Minibinder variants against an Actinomycetota Nudix hydrolase domain protein

The binder covers a surface made of exposed beta strands, a neighboring helix and several loops on a Nudix hydrolase domain-containing protein from Actinomycetota. Aromatic and aliphatic side chains lie across this patch, interspersed with arginines and a few acidic residues.

Target sequence: MSGAAHPSPPRGVPAPPGGHRLHAPRPAAPARPPHSQTTPPLPVVDETSAGGLVVLLRDGVYHAAIIARRNRGGRLEWCLPKGHLEGDETPEEAAVREIAEETGIRGQVLRRLGVIDYWFSGDDRRVHKVVHHFLLGAVGGSLSVEGDPDGEAEDAAWVPVSMLPDRLAYPNERRLAEAALVVLVGEA

Starting minibinder, 94 residues: MSDEDEPTVIAEGIKSTITDVDGILPSRDYYLFHLDDGETSAIYELTEDMFQSVLAKADEVEDGELVELTLPLADGSTLEVKFRIPKRFFNLLR

Modelled complex:
């Protein structure tokens, strides 16, 4: 019952459209559950991951490497690289390793950027996943998804940081991209 | 052949929190509703109240049962969708 997997969009899909709200606003209204309130809480399993934005400055514009993973429905979604901590790694060490594995880019941690935590279902337990995100400077490598041992990252791309809110699938990751831009502009 | 063959939308609810570091942007909770309708994938932000209503509905249905809901979205629009919920999927958010 290890921690939950992160979403994984498939490889080979063209650069996604910016946003991802399907064209239609849609649907509605639910009923209230009684049963969960009378049942003992499910056990919590905690899982920690790390990742972030590895950036390079190209022609005066910061770019970040992002990856495409296939979600549960089999569709590619662009997201920030991240993965589970291994062994006795610090979150910083895990972020460097995961970014190298999923994007091919060697990064050097510049600072913390933020923490995303979220909850989802396991079989008979609650999973609380915490993802430490860092801002990293690219110090070597070239884009490749071949280094990902699980094969979950199916594509990678350099995207201007200012365009990340249009390309990333998840609103919370878009918020982290906004934070990164604030930091990077302030350092200019 | 039958109406039972129409594409199935798969739904997933995610409660997420961003914790701000060093005052860059305010910390914030997100109540995310991920839908995949076989052609596209979308993630919608729900209000907390609506997210809890989806959880309540998930507790009332059989695993994988087709559910029809009308969801008011955070931007004031309304989303009507038929989807299937893996039941264990939502027990965690209580």
């Amino acid at each position: 019952m290890s921690g939950a997997a992160h979403p994984s969009p498939p490889r080979g899909v063209p650069a996604p459209p910016g946003g991802h709200r399907l064209h239609a606003p849609r649907p509605a209204a639910p009923a209230r559950p009684p049963h969960s309130q009378t049942t003992p809480p499910l056990p919590v399993v905690d899982e920690t991951s790390a990742g972030g934005l590895v950036v390079l400055l190209r022609d005066g514009v910061y770019h970040a490497a992002i990856i495409a993973r296939r979600n549960r429905g089999g569709r590619l979604e662009w997201c920030l690289p991240k993965g589970h901590l291994e062994g006795d790694e610090t979150p910083e060490e895990a972020a460097v390793r995961e970014i190298a594995e999923e994007t091919g880019i060697r990064g050097q941690v510049l600072r913390r950027l933020g923490v995303i935590d979220y909850w989802f279902s396991g079989d008979d337990r609650r999973v609380h996943k915490v993802v430490h995100h860092f801002l990293l400077g690219a110090v070597g490598g070239s884009l490749s998804v071949e280094g990902d041992p699980d094969g979950e990252a199916e594509d990678a791309a350099w995207v201007p940081v200012s365009m990340l809110p249009d390309r990333l699938a998840y609103p919370n990751e878009r918020r982290l991209a906004e934070a990164a831009l604030v930091v990077l502009v302030g350092e200019a | 052949m039958s109406d039972e063959d129409e594409p199935t939308v798969i739904a997933e609810g995610i409660k997420s929190t961003i914790t701000d570091v060093d005052g860059i942007l305010p910390s914030r909770d997100y109540y995310l509703f991920h839908l995949d309708d076989g052609e596209t994938s979308a993630i919608y932000e729900l209000t907390e109240d609506m997210f809890q209503s989806v959880l309540a509905k998930a507790d009332e249905v059989e695993d994988g049962e087709l559910v029809e809901l009308t969801l008011p979205l955070a931007d004031g629009s309304t989303l009507e969708v038929k989807f299937r919920i893996p039941k264990r999927f939502f027990n965690l958010l209580r």

All structures here are computed rather than measured, as is every judgment that an edit strengthens, weakens or maintains binding. Each variant is made from, and compared with, the working design, meaning the best one so far. At first this is the starting sequence, which cannot be placed reliably on the target.

The first variant, L79W with E80D in the binder's fifth strand, is predicted to be tolerated, with no real gain or loss. One edit enlarges a hydrophobic side chain and the other shortens an acidic one. The binder's placement stays uncertain, so there are no dependable contacts to interpret, and the starting sequence remains the working design.

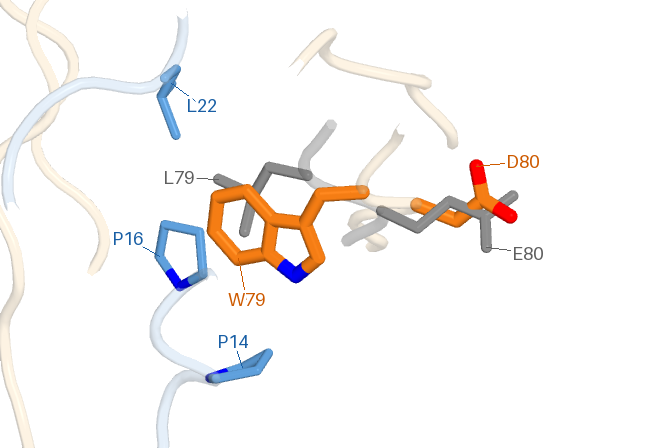
L79W and E80D with target Pro14, Pro16 and Leu22, the old binder laid onto the new pose; old side chains are gray, new ones orange and target residues blue. Here and below, any dashes link polar atoms that lie close in one sampled model; the discussion ignores those that don't recur across predictions.

L92G, in the loop near the binder's C terminus, is expected to enhance affinity greatly. The binder now takes a defined position, with the backbone of its Gly92 hydrogen bonding to target Ser121 and Arg126. Glycine has no side chain and allows unusual backbone angles, which may let the loop settle closely against the target. This variant becomes the working design.

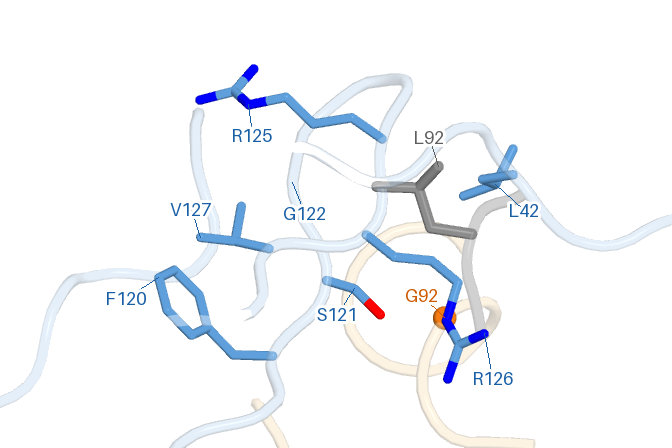
L92G with target Phe120, Ser121, Gly122 and Arg126.

I24L and D29Q together are computed to be favorable. In the loop after the binder's first strand, Ile24 lies against target Arg111, Ala179, Val182 and Val183. Leu24 keeps Ala179 and Val183 and trades the others for Leu113, giving it a wholly nonpolar set of partners. Binder position 29, in the second strand, has no lasting target contact either way. As the binder shifts, its Ile14 meets target Tyr118 and its Ile18 meets Asn172, while its Asp22, Leu25 and Pro26 lose contacts with target Arg111, Glu178 and Arg175, respectively. Leucine may fit the patch better, but neither edit is tested alone. Both are carried forward.

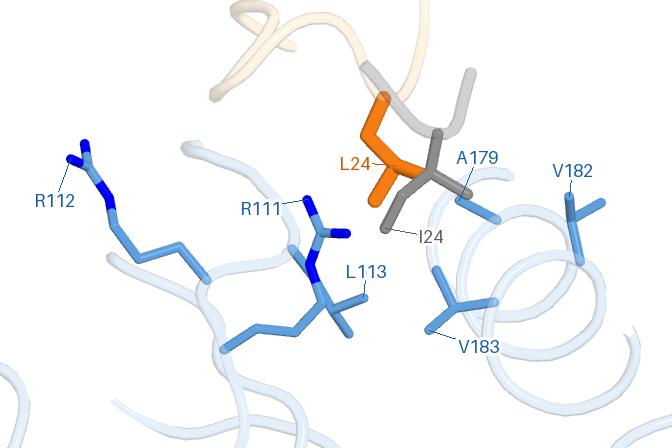
I24L with target Arg111, Leu113, Ala179, Val182 and Val183.

The combination of I10T, I18L and G92P is expected to reduce affinity. Binder position 10 stays out of contact, while position 18, also in the first strand, keeps target Ile116 and Arg175 and exchanges Asn172 for Leu176. Binder Pro92 rests against target Ser121 without glycine's backbone hydrogen bonds. The binder also moves, separating its Ile14 from target Tyr118 and breaking the hydrogen bonds from its Lys15 and Ser16 to the backbone of target Trp119 and Asp117. Either the stiffer loop or the loosened strand could be responsible. None of these edits is kept.

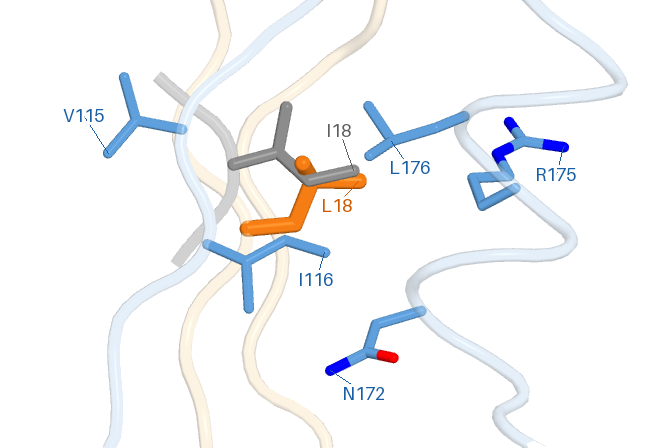
I18L with target Ile116, Asn172, Arg175 and Leu176.

G92Y alone is predicted to be damaging. Tyrosine preserves the backbone hydrogen bonds to target Ser121 and Arg126 and adds packing against these residues and Leu42, Asp124 and Arg125. In the adjusted pose, binder Pro26 gains a backbone hydrogen bond to target Arg175, but binder Leu93 leaves target Trp119. Bulk at position 92 may cost its neighbor a contact worth more than the new ones. Gly92 stays.

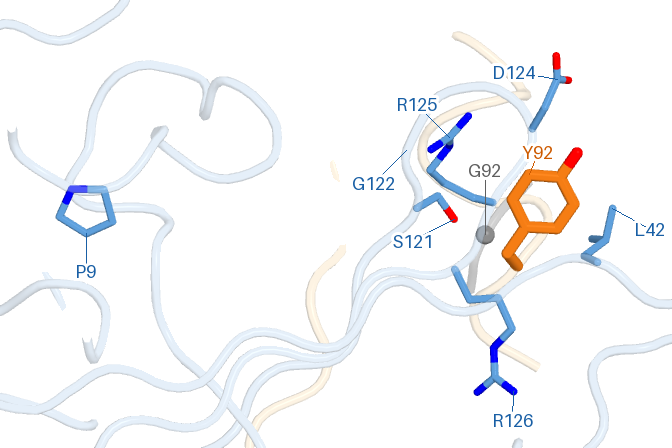
G92Y with target Leu42, Ser121, Asp124, Arg125 and Arg126.

Pairing G13K with H34R is computed to be strongly unfavorable. In the working design, first-strand Gly13 only grazes target Phe120, and second-strand His34 lightly brushes target Asn71, Arg72 and Glu77. With long, positively charged side chains at both positions, the binder no longer has a reliable placement. This variant alone cannot show which edit is responsible, and it is set aside.

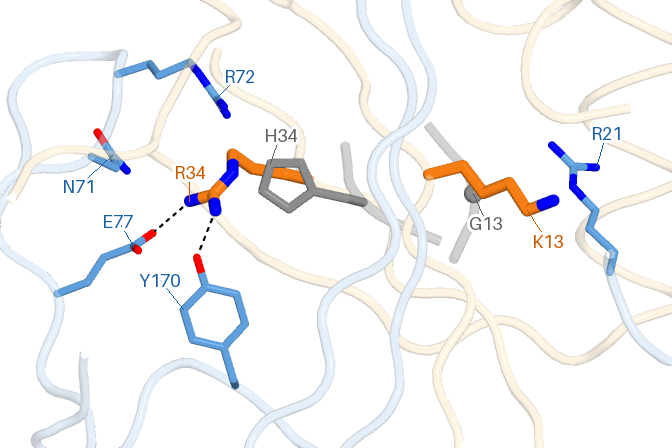
G13K and H34R with target Asn71, Arg72, Glu77 and Tyr170.

I43Y with F89I is expected to reduce affinity sharply. Binder Ile43, in the third strand, sits against target Ala169 and Tyr170, while binder Phe89, in the terminal loop, has only glancing contact with target Arg72 and Ser121. After the edits, no dependable complex emerges. Tyrosine may be too large or polar for the site isoleucine fills, though the loss of the phenylalanine could also matter. The working design is unchanged.

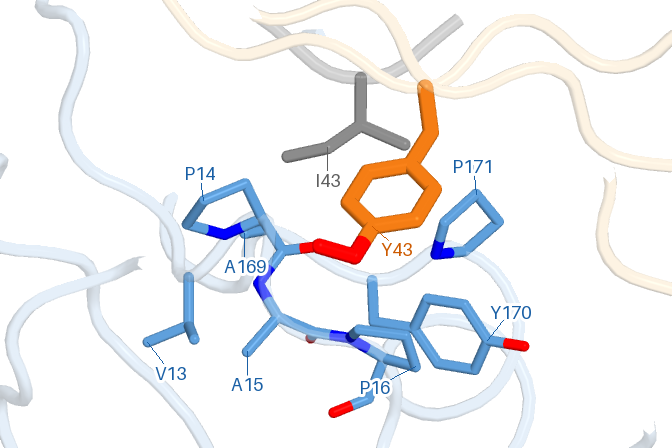
I43Y with target Ala169, Tyr170 and Pro171.

The single edit I10K, in the binder's first strand, is computed to be unfavorable. Neither side chain holds a steady contact with the target, yet the binder moves and its Ile43 loses target Ala169. The effect appears indirect: isoleucine favors strand structure, and a flexible, charged lysine may support the binder's sheet less well. Ile10 is retained.

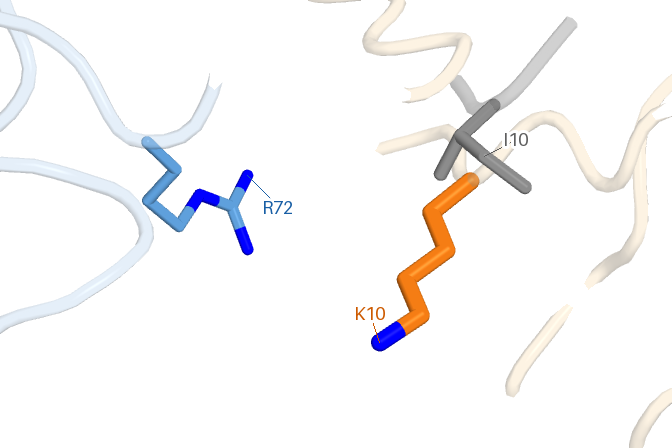
I10K with target Arg72.

A variant carrying T17M, P86K and G92E is predicted to be damaging. Binder Met17 keeps threonine's backbone pairing with target Asp117, and binder loop position 86 remains out of contact. With the pose altered, binder Glu92 lies against target Arg126 and forms a salt bridge to it, but glycine's backbone hydrogen bonds to Ser121 and Arg126 are gone. The charge pair may be a poor exchange for those bonds, although the other edits could contribute. All three are dropped.

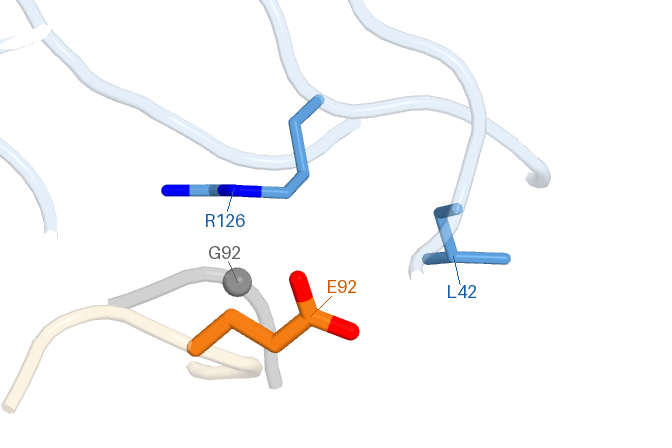
G92E with target Leu42 and Arg126, the old binder laid onto the new pose.

K87L, in the binder's terminal loop, is expected to reduce affinity. Neither residue engages the target steadily. The binder repositions so that its Pro26 backbone hydrogen bonds to target Arg175 and its Arg28 lies against the same residue. These contacts do not clearly explain the result, and Lys87 stays.

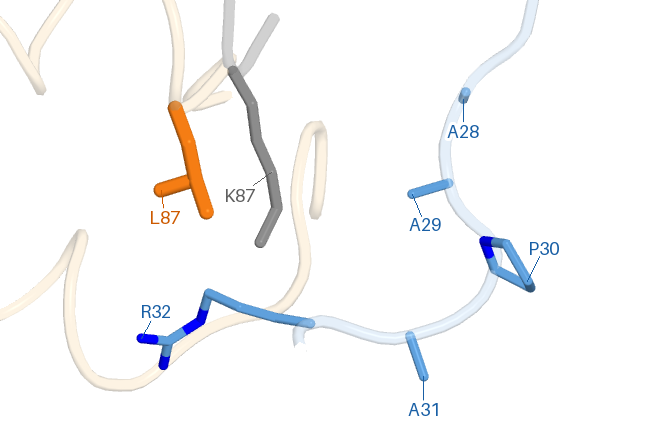
K87L with target Ala28, Pro30 and Arg32.

G13D is predicted to be severely damaging. Where glycine just reaches target Phe120, aspartate presses against Tyr118. Binder Ile14 loses that tyrosine, and binder Lys15 and Ser16 lose their hydrogen bonds to the backbone of target Trp119 and Asp117. New contacts from binder Pro26 to target Arg175 and from binder His34 to target Asn71 do not compensate. A side chain at position 13 seems to pry the paired strands apart. Since the variant containing G13K also fares badly, lack of room is a likelier cause than the sign of the charge. Gly13 is kept.

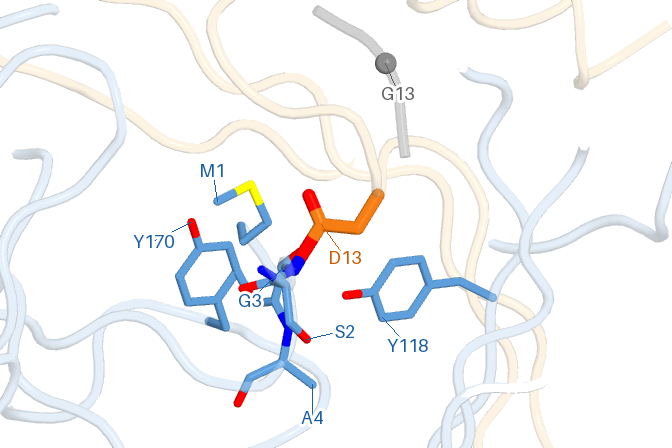
G13D with target Tyr118 and Tyr170, the old binder laid onto the new pose.

T17S, in the binder's first strand, is predicted to be advantageous. Threonine pairs with target Asp117 through its backbone. Serine keeps that pairing and, as the pose adjusts, adds a further hydrogen bond to the same residue. Without threonine's methyl group, the hydroxyl may turn more freely toward the aspartate. Ser17 joins the working design.

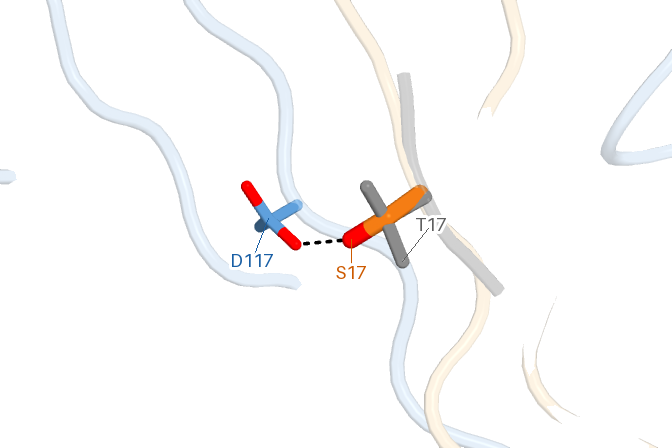
T17S with target Asp117.

Together, A42Q, L79F and F90Q are computed to be highly unfavorable. In the binder's third strand, Gln42 gains only a faint contact with target Pro7, and binder position 79 stays off the interface. Binder Gln90 gives up phenylalanine's light touch on target Ser121. The binder shifts, and its Leu93 loses both Trp119 and Phe120 of the target. As with G92Y, this suggests that the hydrophobic seat of Leu93 matters, though its loss cannot be traced to one edit. The variant is discarded.

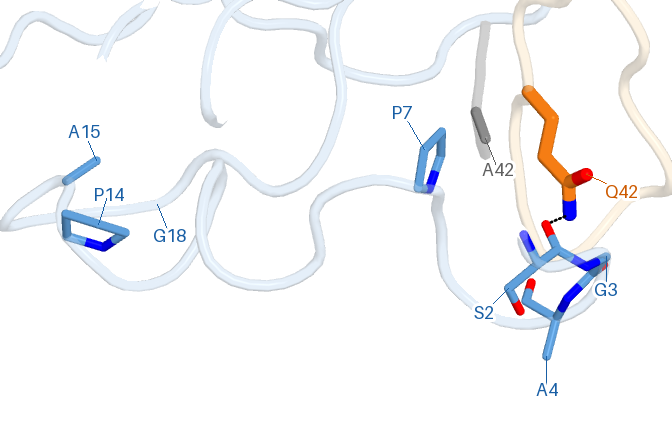
A42Q with target Pro7, Pro14 and Ala15.

The set S27P, Y30F and H34R is expected to enhance affinity. Binder loop position 27 has no steady target contact before or after. In the second strand, Phe30 keeps tyrosine's contacts with target Pro171 and Asn172 and also reaches Arg175. Where binder His34 only skims target Asn71 and Glu77, Arg34 lies along Asn71, forms a salt bridge with Glu77 and hydrogen bonds to Tyr170. The accompanying shift costs binder Ile18, Val21 and Leu32 their contacts with target Asn172, Leu113 and Tyr170, respectively. Arginine's reach and charge plausibly suit this polar site, but the credit belongs to the set, and all three edits are carried forward. The result also points to G13K as the likelier problem in the earlier pairing with H34R.

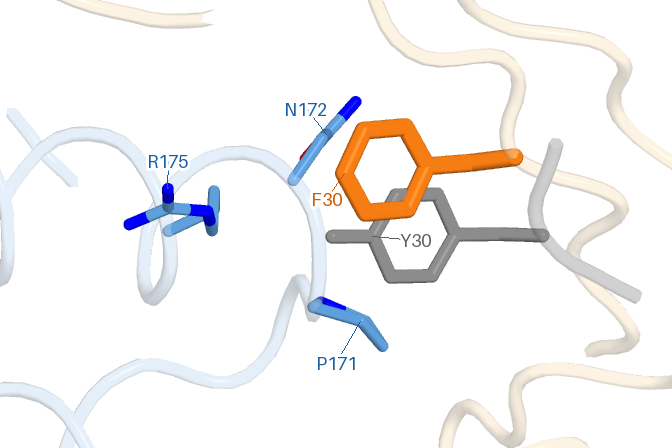
Y30F with target Pro171, Asn172 and Arg175.

Combining I14V, I18M and F90H is expected to reduce affinity greatly. The binder's shorter Val14 keeps target Tyr118 but no longer reaches Phe120. Its Met18 adds target Leu176 to Ile116 and Arg175, and its His90 loses the marginal contact with target Ser121. In the new pose binder Val21 regains target Leu113, but binder Glu12 no longer lies against target Arg72, and hydrogen bonds from binder Lys15 to target Trp119 and from binder Ser17 to target Asp117 are lost. A loosened first strand is again a plausible cause. The edits are not adopted.

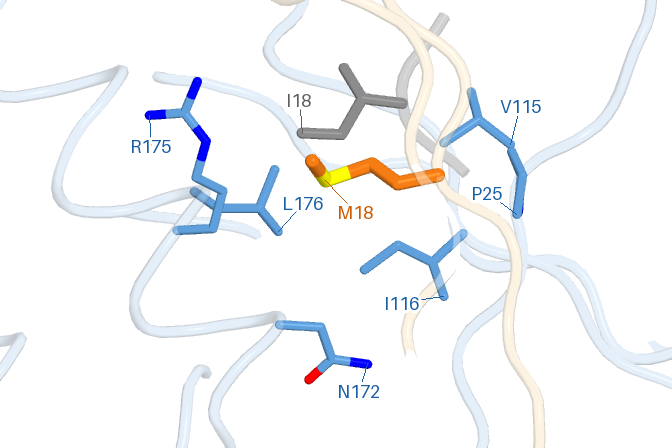
I18M with target Ile116, Arg175 and Leu176.

R28Y, in the binder's second strand, is computed to be neutral. Binder Arg28 sits near target Arg175, a like charge, whereas tyrosine rests against that arginine in a shifted pose. Removing the apparent repulsion brings no clear predicted benefit, perhaps because flexible arginines can already avoid one another. Arg28 remains.

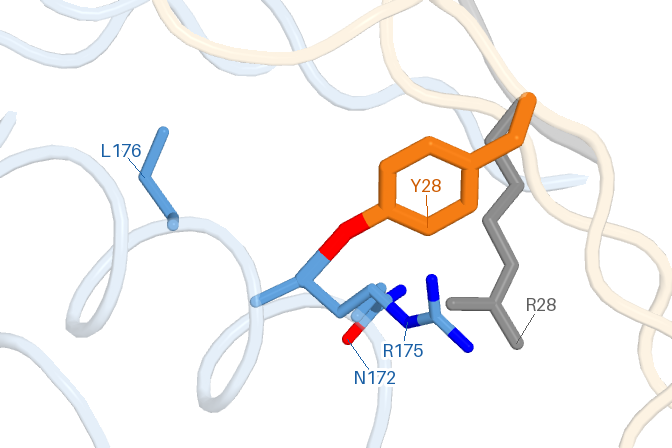
R28Y with target Asn172, Arg175 and Leu176.

The best design overall carries I24L, S27P, D29Q, Y30F, H34R, T17S and L92G. It is predicted to bind far better than the starting sequence, and its interface is modelled with confidence.

Final sequence: MSDEDEPTVIAEGIKSSITDVDGLLPPRQFYLFRLDDGETSAIYELTEDMFQSVLAKADEVEDGELVELTLPLADGSTLEVKFRIPKRFFNGLR

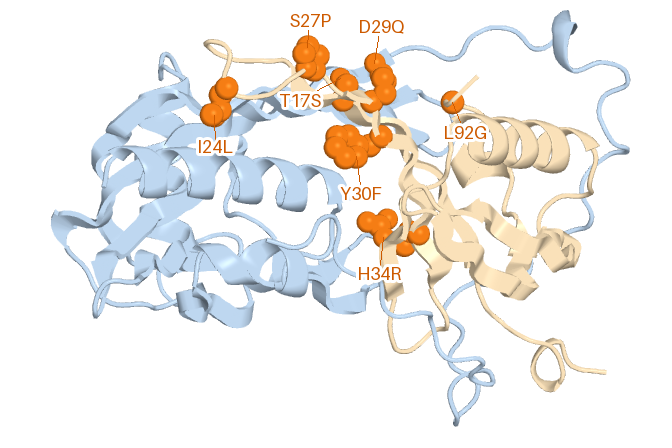
The whole final complex, with the target pale blue, the binder pale orange and side chains that differ from the start as orange spheres.

Against this target, the predictions favor a binder strand that pairs with the target's own, joining the backbones of binder Lys15, Ser17 and Thr19 to target Trp119, Asp117 and Val115. Along that binder strand they favor glycine at 13, small hydroxyl side chains at 16 and 17, and isoleucines at 14 and 18, the first against target Tyr118 and Phe120 and the second against Ile116 and Arg175. Alternatives to those isoleucines appear only in combined edits.

On and beside the target helix, the favored binder residues are nonpolar: Leu24 and Leu25 around target Ala179, and Phe30, Leu32 and Ile43 around target Pro171. Complementary charges border this patch, with binder Arg34 meeting target Glu77, and binder Glu12, Asp22 and Asp36 meeting target Arg72, Arg112 and Arg75. In the binder's terminal loop, the predictions prefer glycine at 92, its backbone bonded to target Ser121 and Arg126, next to a leucine at 93 that covers target Trp119 and Phe120.

The changes to avoid, by these predictions, are a charged side chain at binder position 13, larger residues at 92, and edits that loosen the strand pairing or unseat Leu93. Tyrosine at 43 is also suspect. Binder Ile10 and Lys87 are worth preserving too, since replacing even a residue with no steady target contact can lower predicted affinity.